An isoleucine on a helix of ZapA, a cell division protein from Bacillota, lies at the middle of this binding site, with other greasy side chains beside it and charged ones toward the edges.

The target sequence, which may be one domain of the protein, is: MVSRKKEIAKVAVEIFGEKYVIKGPEDPDYIQLLADRVDQKMHELSIKCPNLSVSKLAVLTAINLADELSKLQEDYDHLVNLLEEKKRLGSLEAEMGPRLRQSQAT

The starting binder, a 68-residue minibinder with three helices, is: SSLEEDIEDFIEMFENSIDKLESGPNEDLLEQWSQVFFGESADKKDVIAALRRAIKILRKLLRELRNS

Computed backbone of the complex, before any changes:
């Protein structure tokens, strides 16, 4: 299937009662999905932290999303380190195994 | 600016929250930030770590805004 790419889209979205036009090369449905996710997060946080202005609520939402991304990045880095250590140990065992067996045979 | 002021206000709020949590029991404050950062109850150590990460993010953002 051949996908169309690199069209500049203008997408009208609504986030926490405010309307925006987002311009970019992304699929319009994806831009709408992102806007809906931000809107949902802002509503959730407004319940947990009542009495924030809309601008402060937007900042808190950005902080919350950045923290989630930072935790995911940390998990990714940890996983990469475990895989590299596993490869290093496997390579060491393969290199030493034949040498050790030959030495013991003599 | 209004964005800079909001960022500064959050840094102060988070610093004050850490100080309160480290000074003694504060179950309401702990539960509030647990729900914000974890979506569930979390222990004090994890909530303080989340508040510190948020401050670090905000301080970096503030530097970028001032240097632009």

Structures and outcomes alike are computed, not measured: each effect comes from comparing modelled interfaces. Every candidate makes one edit to the binder and is compared with the working design, the most favorable version up to that point.

## Candidate 1: D6N

What happens when D6, on the binder's first helix, becomes asparagine?

Prediction: D6N is harmful, so D6 stays. The aspartate hydrogen-bonds to target S55 and forms a salt bridge with target K56. Asparagine hydrogen-bonds to both but has no charge, which suggests that the attraction to the lysine matters.

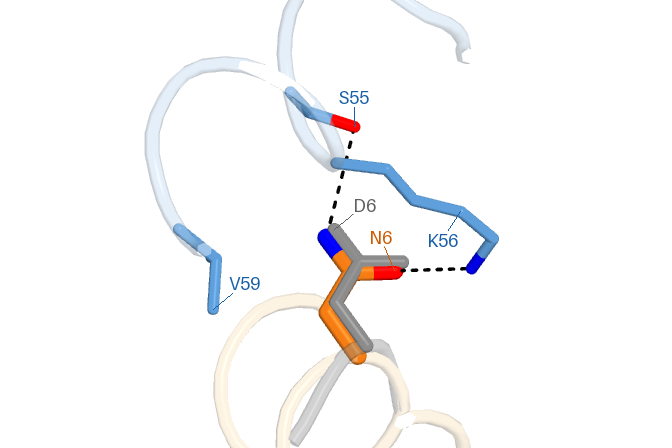
D6N beside target S55, K56 and V59, with the old side chain gray, the new one orange and target residues blue. The close-ups each come from a single predicted structure, whose polar contacts are dashed; the text counts only contacts that most of the models share.

## Candidate 2: F10I

How does the first helix fare with isoleucine in place of F10?

Prediction: F10I is helpful and joins the working design. The phenylalanine lies across target K56, V59, L60 and I63, whereas isoleucine rests against V59. Nearby contacts rearrange: binder I7 gains V59, binder F14 moves from I63 to L60, and binder I57 moves from A66 to I63. A smaller hydrophobic side chain may let the helices settle better.

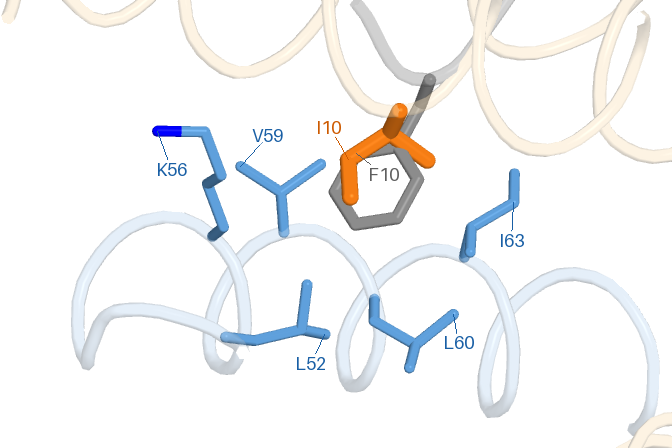
F10I with target L52, K56, V59, L60 and I63.

## Candidate 3: I57H

Can histidine stand in for I57 on the binder's third helix?

Prediction: I57H is harmless but brings no gain, and I57 stays. Both side chains lean on target I63, so the more polar ring seems to cover this spot about as well.

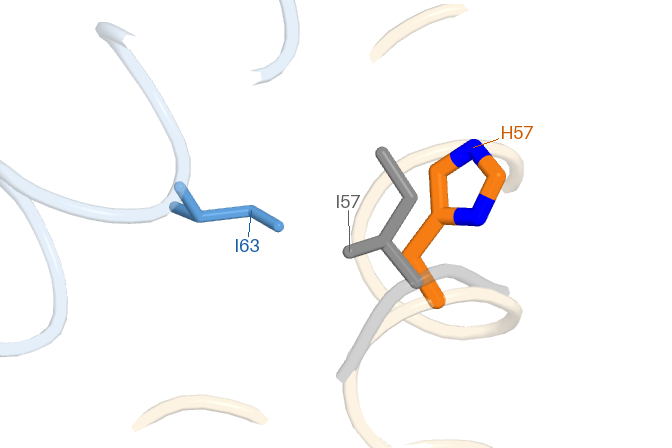
I57H next to target I63.

## Candidate 4: F37E

What does glutamate do in place of F37 on the binder's second helix?

Prediction: The edit is very harmful and is dropped. F37 makes a backbone hydrogen bond to target K71, while the variant yields no reliable bound arrangement to inspect. Burial of an acid near target D67, or loss of a ring that supports the binder's fold, could be responsible.

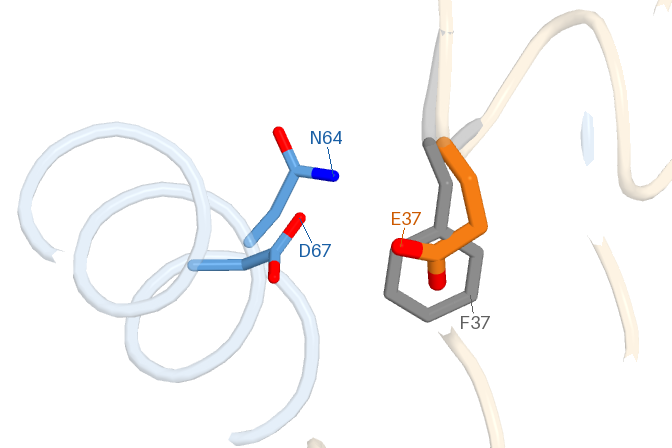
F37E laid onto the earlier design's pose, with target N64 and D67.

## Candidate 5: F14L

Does it matter whether the binder's first helix carries F14 or a leucine?

Prediction: F14L does great harm, so F14 remains. The ring sits against target L60, but leucine has no consistent contact with the target, and binder I7 also loses target V59. Although hydrophobic, leucine is probably too short to fill the space.

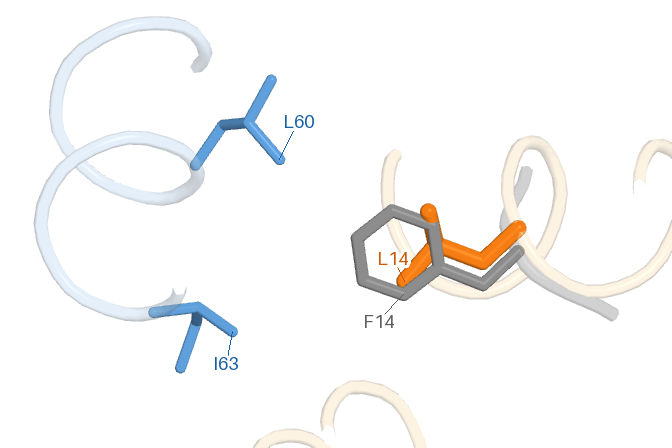
F14L with target L60 and I63.

## Candidate 6: L58A

What follows from trimming L58, on the binder's third helix, to alanine?

Prediction: This edit is helpful, and the working design now carries F10I and L58A. Alanine still touches target I63, as leucine does. Binder F14 regains I63, and binder I57 extends its contact to target A66 and D67. Removing bulk appears to let the neighbors draw closer to the target helix.

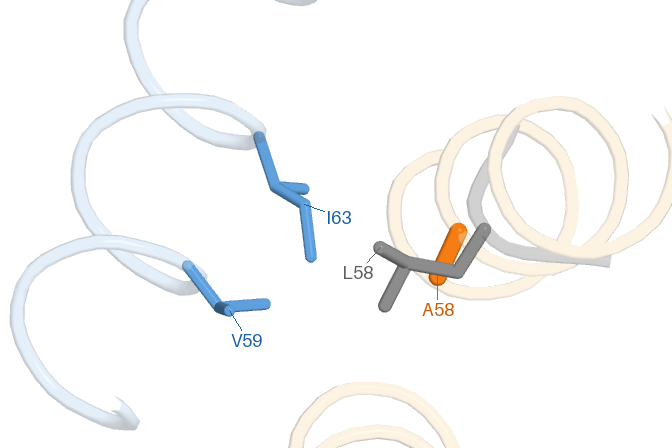
L58A with target V59 and I63.

## Candidate 7: I57H

With alanine now next door, what does histidine do at binder position 57?

Prediction: I57H again leaves the design about level and is not adopted. Isoleucine touches target I63, A66 and D67. Histidine gives up I63, keeps the others and hydrogen-bonds to D67, so a polar gain may offset a hydrophobic loss.

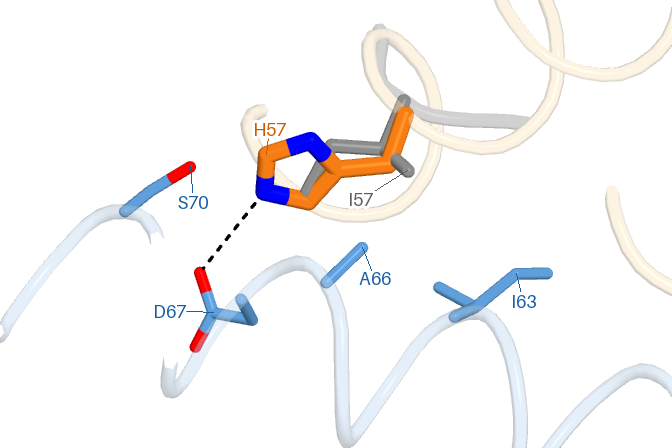
I57H with target I63, A66, D67 and S70.

## Candidate 8: S1Q

What comes of replacing S1, at the binder's tip, with glutamine?

Prediction: The effect is neutral, and S1 stays. Either residue only grazes target K56, and a longer polar side chain on this loose end finds no firmer hold.

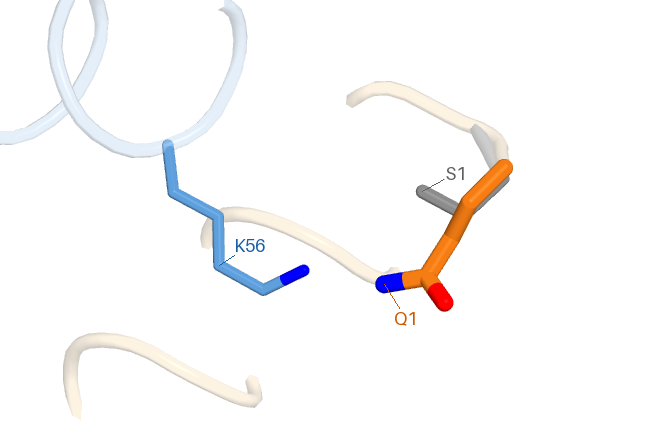
S1Q near target K56.

## Candidate 9: F14M

How does a flexible methionine compare with the binder's F14?

Prediction: F14M is harmful and is set aside. Phenylalanine now contacts both target L60 and I63, and methionine holds neither consistently. Binder M13 picks up target L52, apparently without making up the loss. Taken with the leucine result, this suggests that the patch favors a broad, rigid ring.

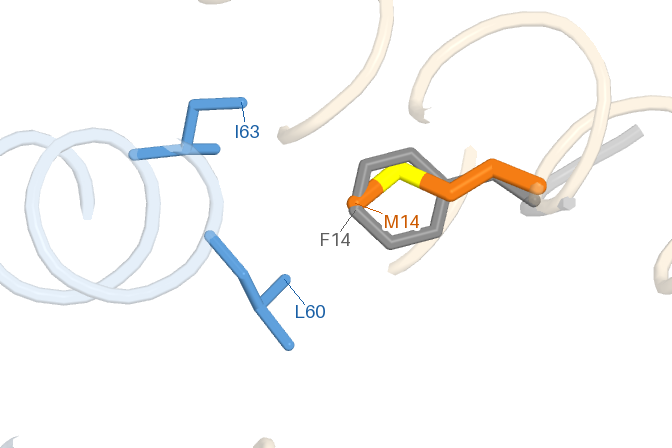
F14M with target L60 and I63.

## Candidate 10: E27D

What if E27, on the binder's second helix, is shortened to aspartate?

Prediction: E27D makes no real difference, so E27 is kept. Neither acid has a lasting contact with the target, and the charge is unchanged.

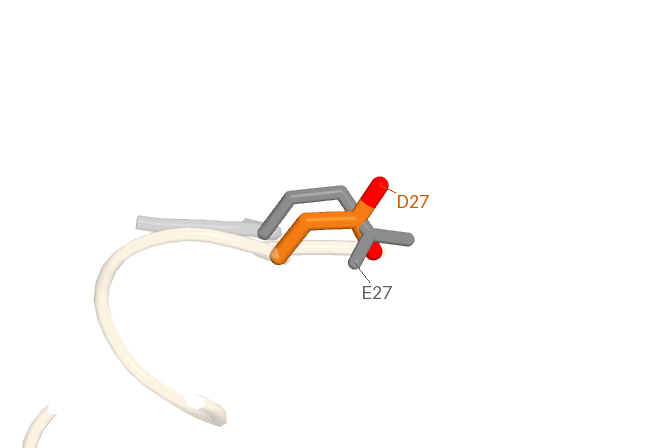
E27D, with no target residue close enough to be drawn.

## Candidate 11: F37K

How does a positive charge fare at binder position 37?

Prediction: Lysine is very harmful here, and F37 stays. In the working design the phenylalanine only brushes target N64, D67 and K71, while lysine forms a salt bridge with D67. These contacts do not explain the result. Since both charges fare badly, the ring may be needed to hold the binder's own helices in position.

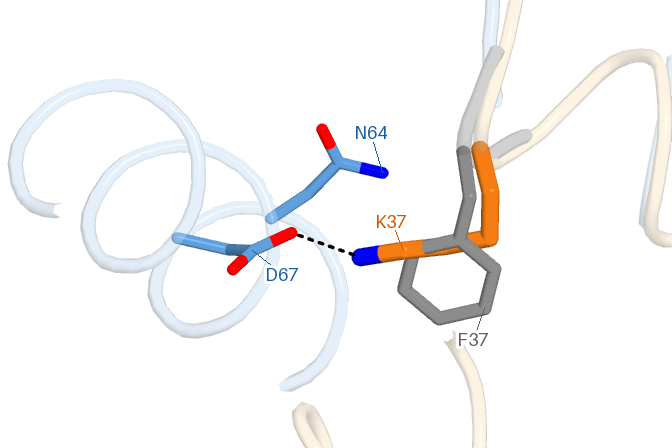
F37K with target N64 and D67.

## Candidate 12: Q32F

What does an aromatic ring do in place of Q32 on the binder's second helix?

Prediction: Q32F is harmful and is not carried forward. Glutamine rests against C49 in a target loop, and phenylalanine touches both C49 and target K48. However, binder W33 loses C49 and binder I10 loses target K56. The ring may win its contact by nudging other residues away.

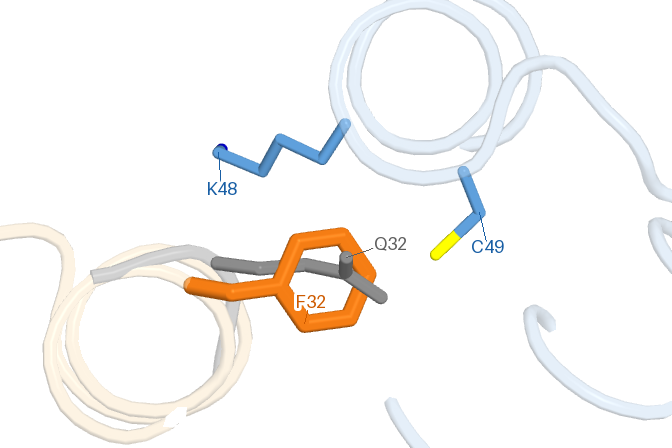
Q32F with target K48 and C49.

## Candidate 13: Q35E

What changes when the binder's Q35 becomes an acid beside a target lysine?

Prediction: Q35E is harmless, with no advantage to justify keeping it. Both residues lie along target K48 and make a backbone hydrogen bond to it. No salt bridge appears, so the added charge seems to go unused.

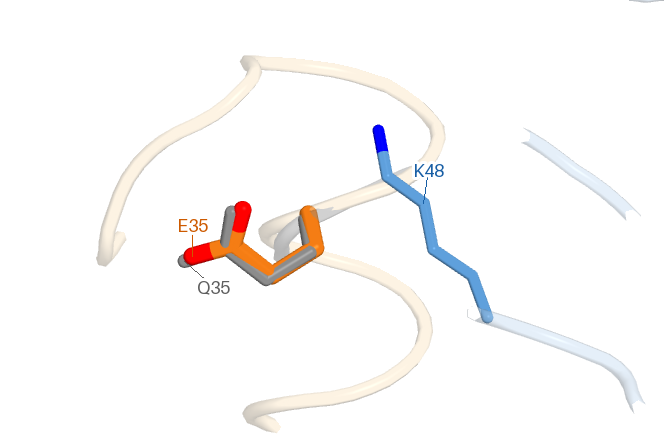
Q35E beside target K48.

## Candidate 14: A54W

What happens when A54, on the binder's third helix, grows into tryptophan?

Prediction: The design comes out about even, and A54 stays. Alanine only skims target I63, whereas tryptophan spreads over target L60, I63, N64 and D67 and hydrogen-bonds to D67. Binder R53 gains contact with target K71 and a salt bridge with target E74.

On the second helix, binder Q32 trades target C49 for a hydrogen bond to the backbone of target K48, and binder V36 loses its backbone hydrogen bond to N64. The gains and losses may simply cancel.

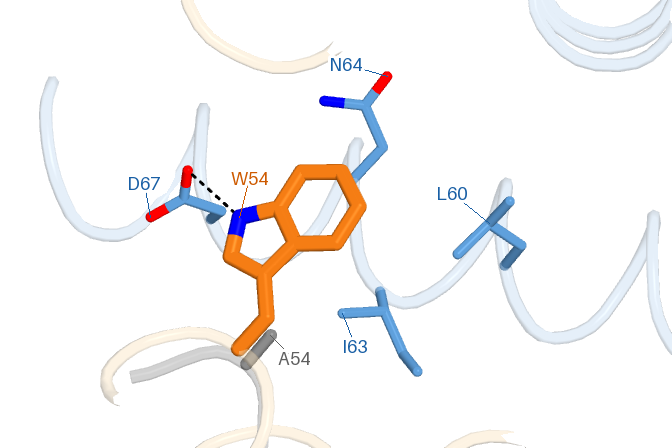
A54W with target L60, I63, N64 and D67.

## Candidate 15: A58E

How does glutamate compare with alanine at binder position 58?

Prediction: A58E causes great harm, so alanine is retained. Glutamate still touches target I63, though binder I57 no longer does. Pressing a charge against a hydrophobic surface is likely to be costly, and the added bulk goes against the earlier preference for alanine over leucine.

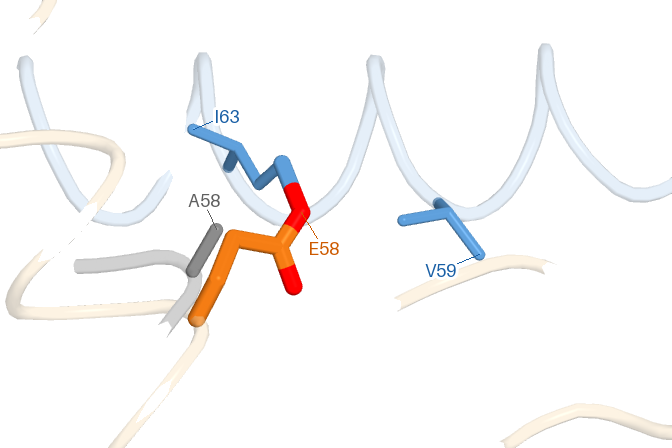
A58E with target V59 and I63.

## Candidate 16: I57M

What does methionine offer in place of the binder's I57?

Prediction: I57M is neither helpful nor harmful, and isoleucine stays. Methionine keeps target A66 and D67, but both it and binder A58 lose touch with target I63. As with histidine, the position seems to accept a different shape that still covers this part of the helix.

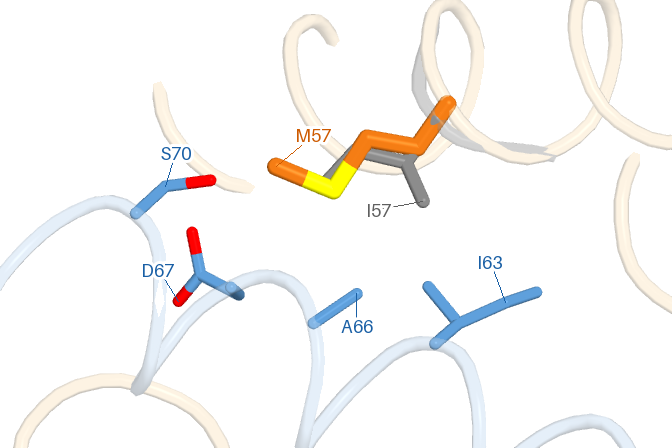
I57M with target I63, A66, D67 and S70.

## Candidate 17: V36D

What is the effect of aspartate in place of V36 on the binder's second helix?

Prediction: V36D is very harmful and is discarded. Valine nestles against target L45 and K48 and makes a backbone hydrogen bond to target N64. With aspartate, the binder has no dependable placement on the target. The likely cause is a charge in a hydrophobic niche, which the nearby lysine does not offset.

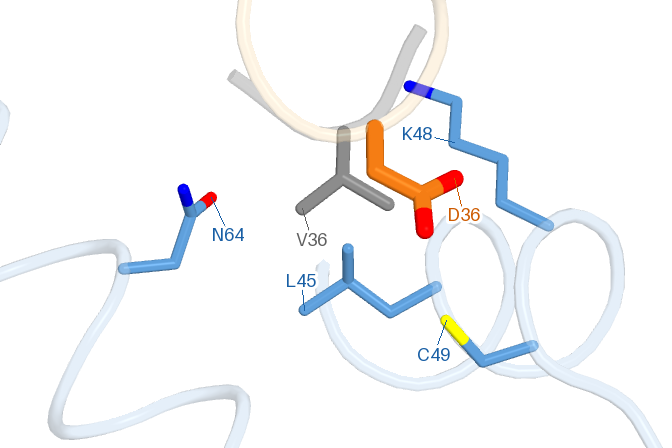
V36D laid onto the earlier design's pose, with target L45, K48, C49 and N64.

## Candidate 18: I7F

How does phenylalanine fare in place of I7 on the binder's first helix?

Prediction: The swap is harmless but no improvement, so I7 remains. Isoleucine touches target V59, and the ring reaches both V59 and target I63. Binder F14, I57 and A58 already contact I63, which may leave little to gain.

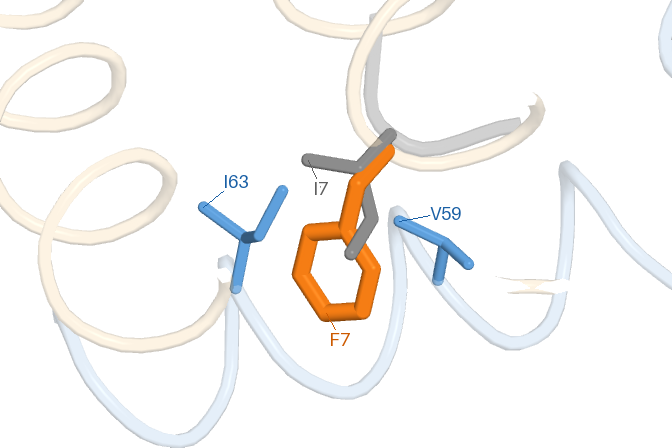
I7F with target V59 and I63.

## The resulting design

The best design overall carries F10I and L58A. It is predicted to be far better than the start, and its interface is modelled with confidence.

Its sequence is: SSLEEDIEDIIEMFENSIDKLESGPNEDLLEQWSQVFFGESADKKDVIAALRRAIKIARKLLRELRNS

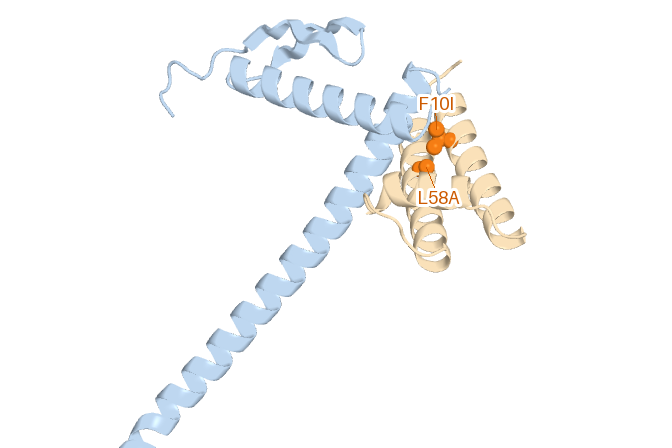
The whole final complex, with the target pale blue, the binder pale orange and the side chains that differ from the start as orange spheres.

## What this target wants from a binder

The predictions favor a close hydrophobic fit over target V59, L60 and I63. On the binder, that means an aromatic ring at position 14, a compact isoleucine at 10 and a small alanine at 58, supported by I7 and I57. The second helix is favored with hydrophobic V36 against target L45 and with F37 retained despite its light contact, while binder Q32 and W33 meet target C49.

At the edges, the predictions favor an acid at binder position 6 for target K56. Binder D9 also pairs with K56, and binder R53 with target D67, although neither is tested by an edit. Binder positions 1, 7, 27, 35, 54 and 57 tolerate the replacements tried.

The changes to avoid in the binder, by these predictions, are an acid at 36 or 58, either charge at 37, leucine or methionine at 14, phenylalanine at 32 and loss of the charge at 6. Extra contacts alone do not make a better modelled interface: both helpful edits make a side chain smaller, and in each case neighboring residues find new contacts with the target.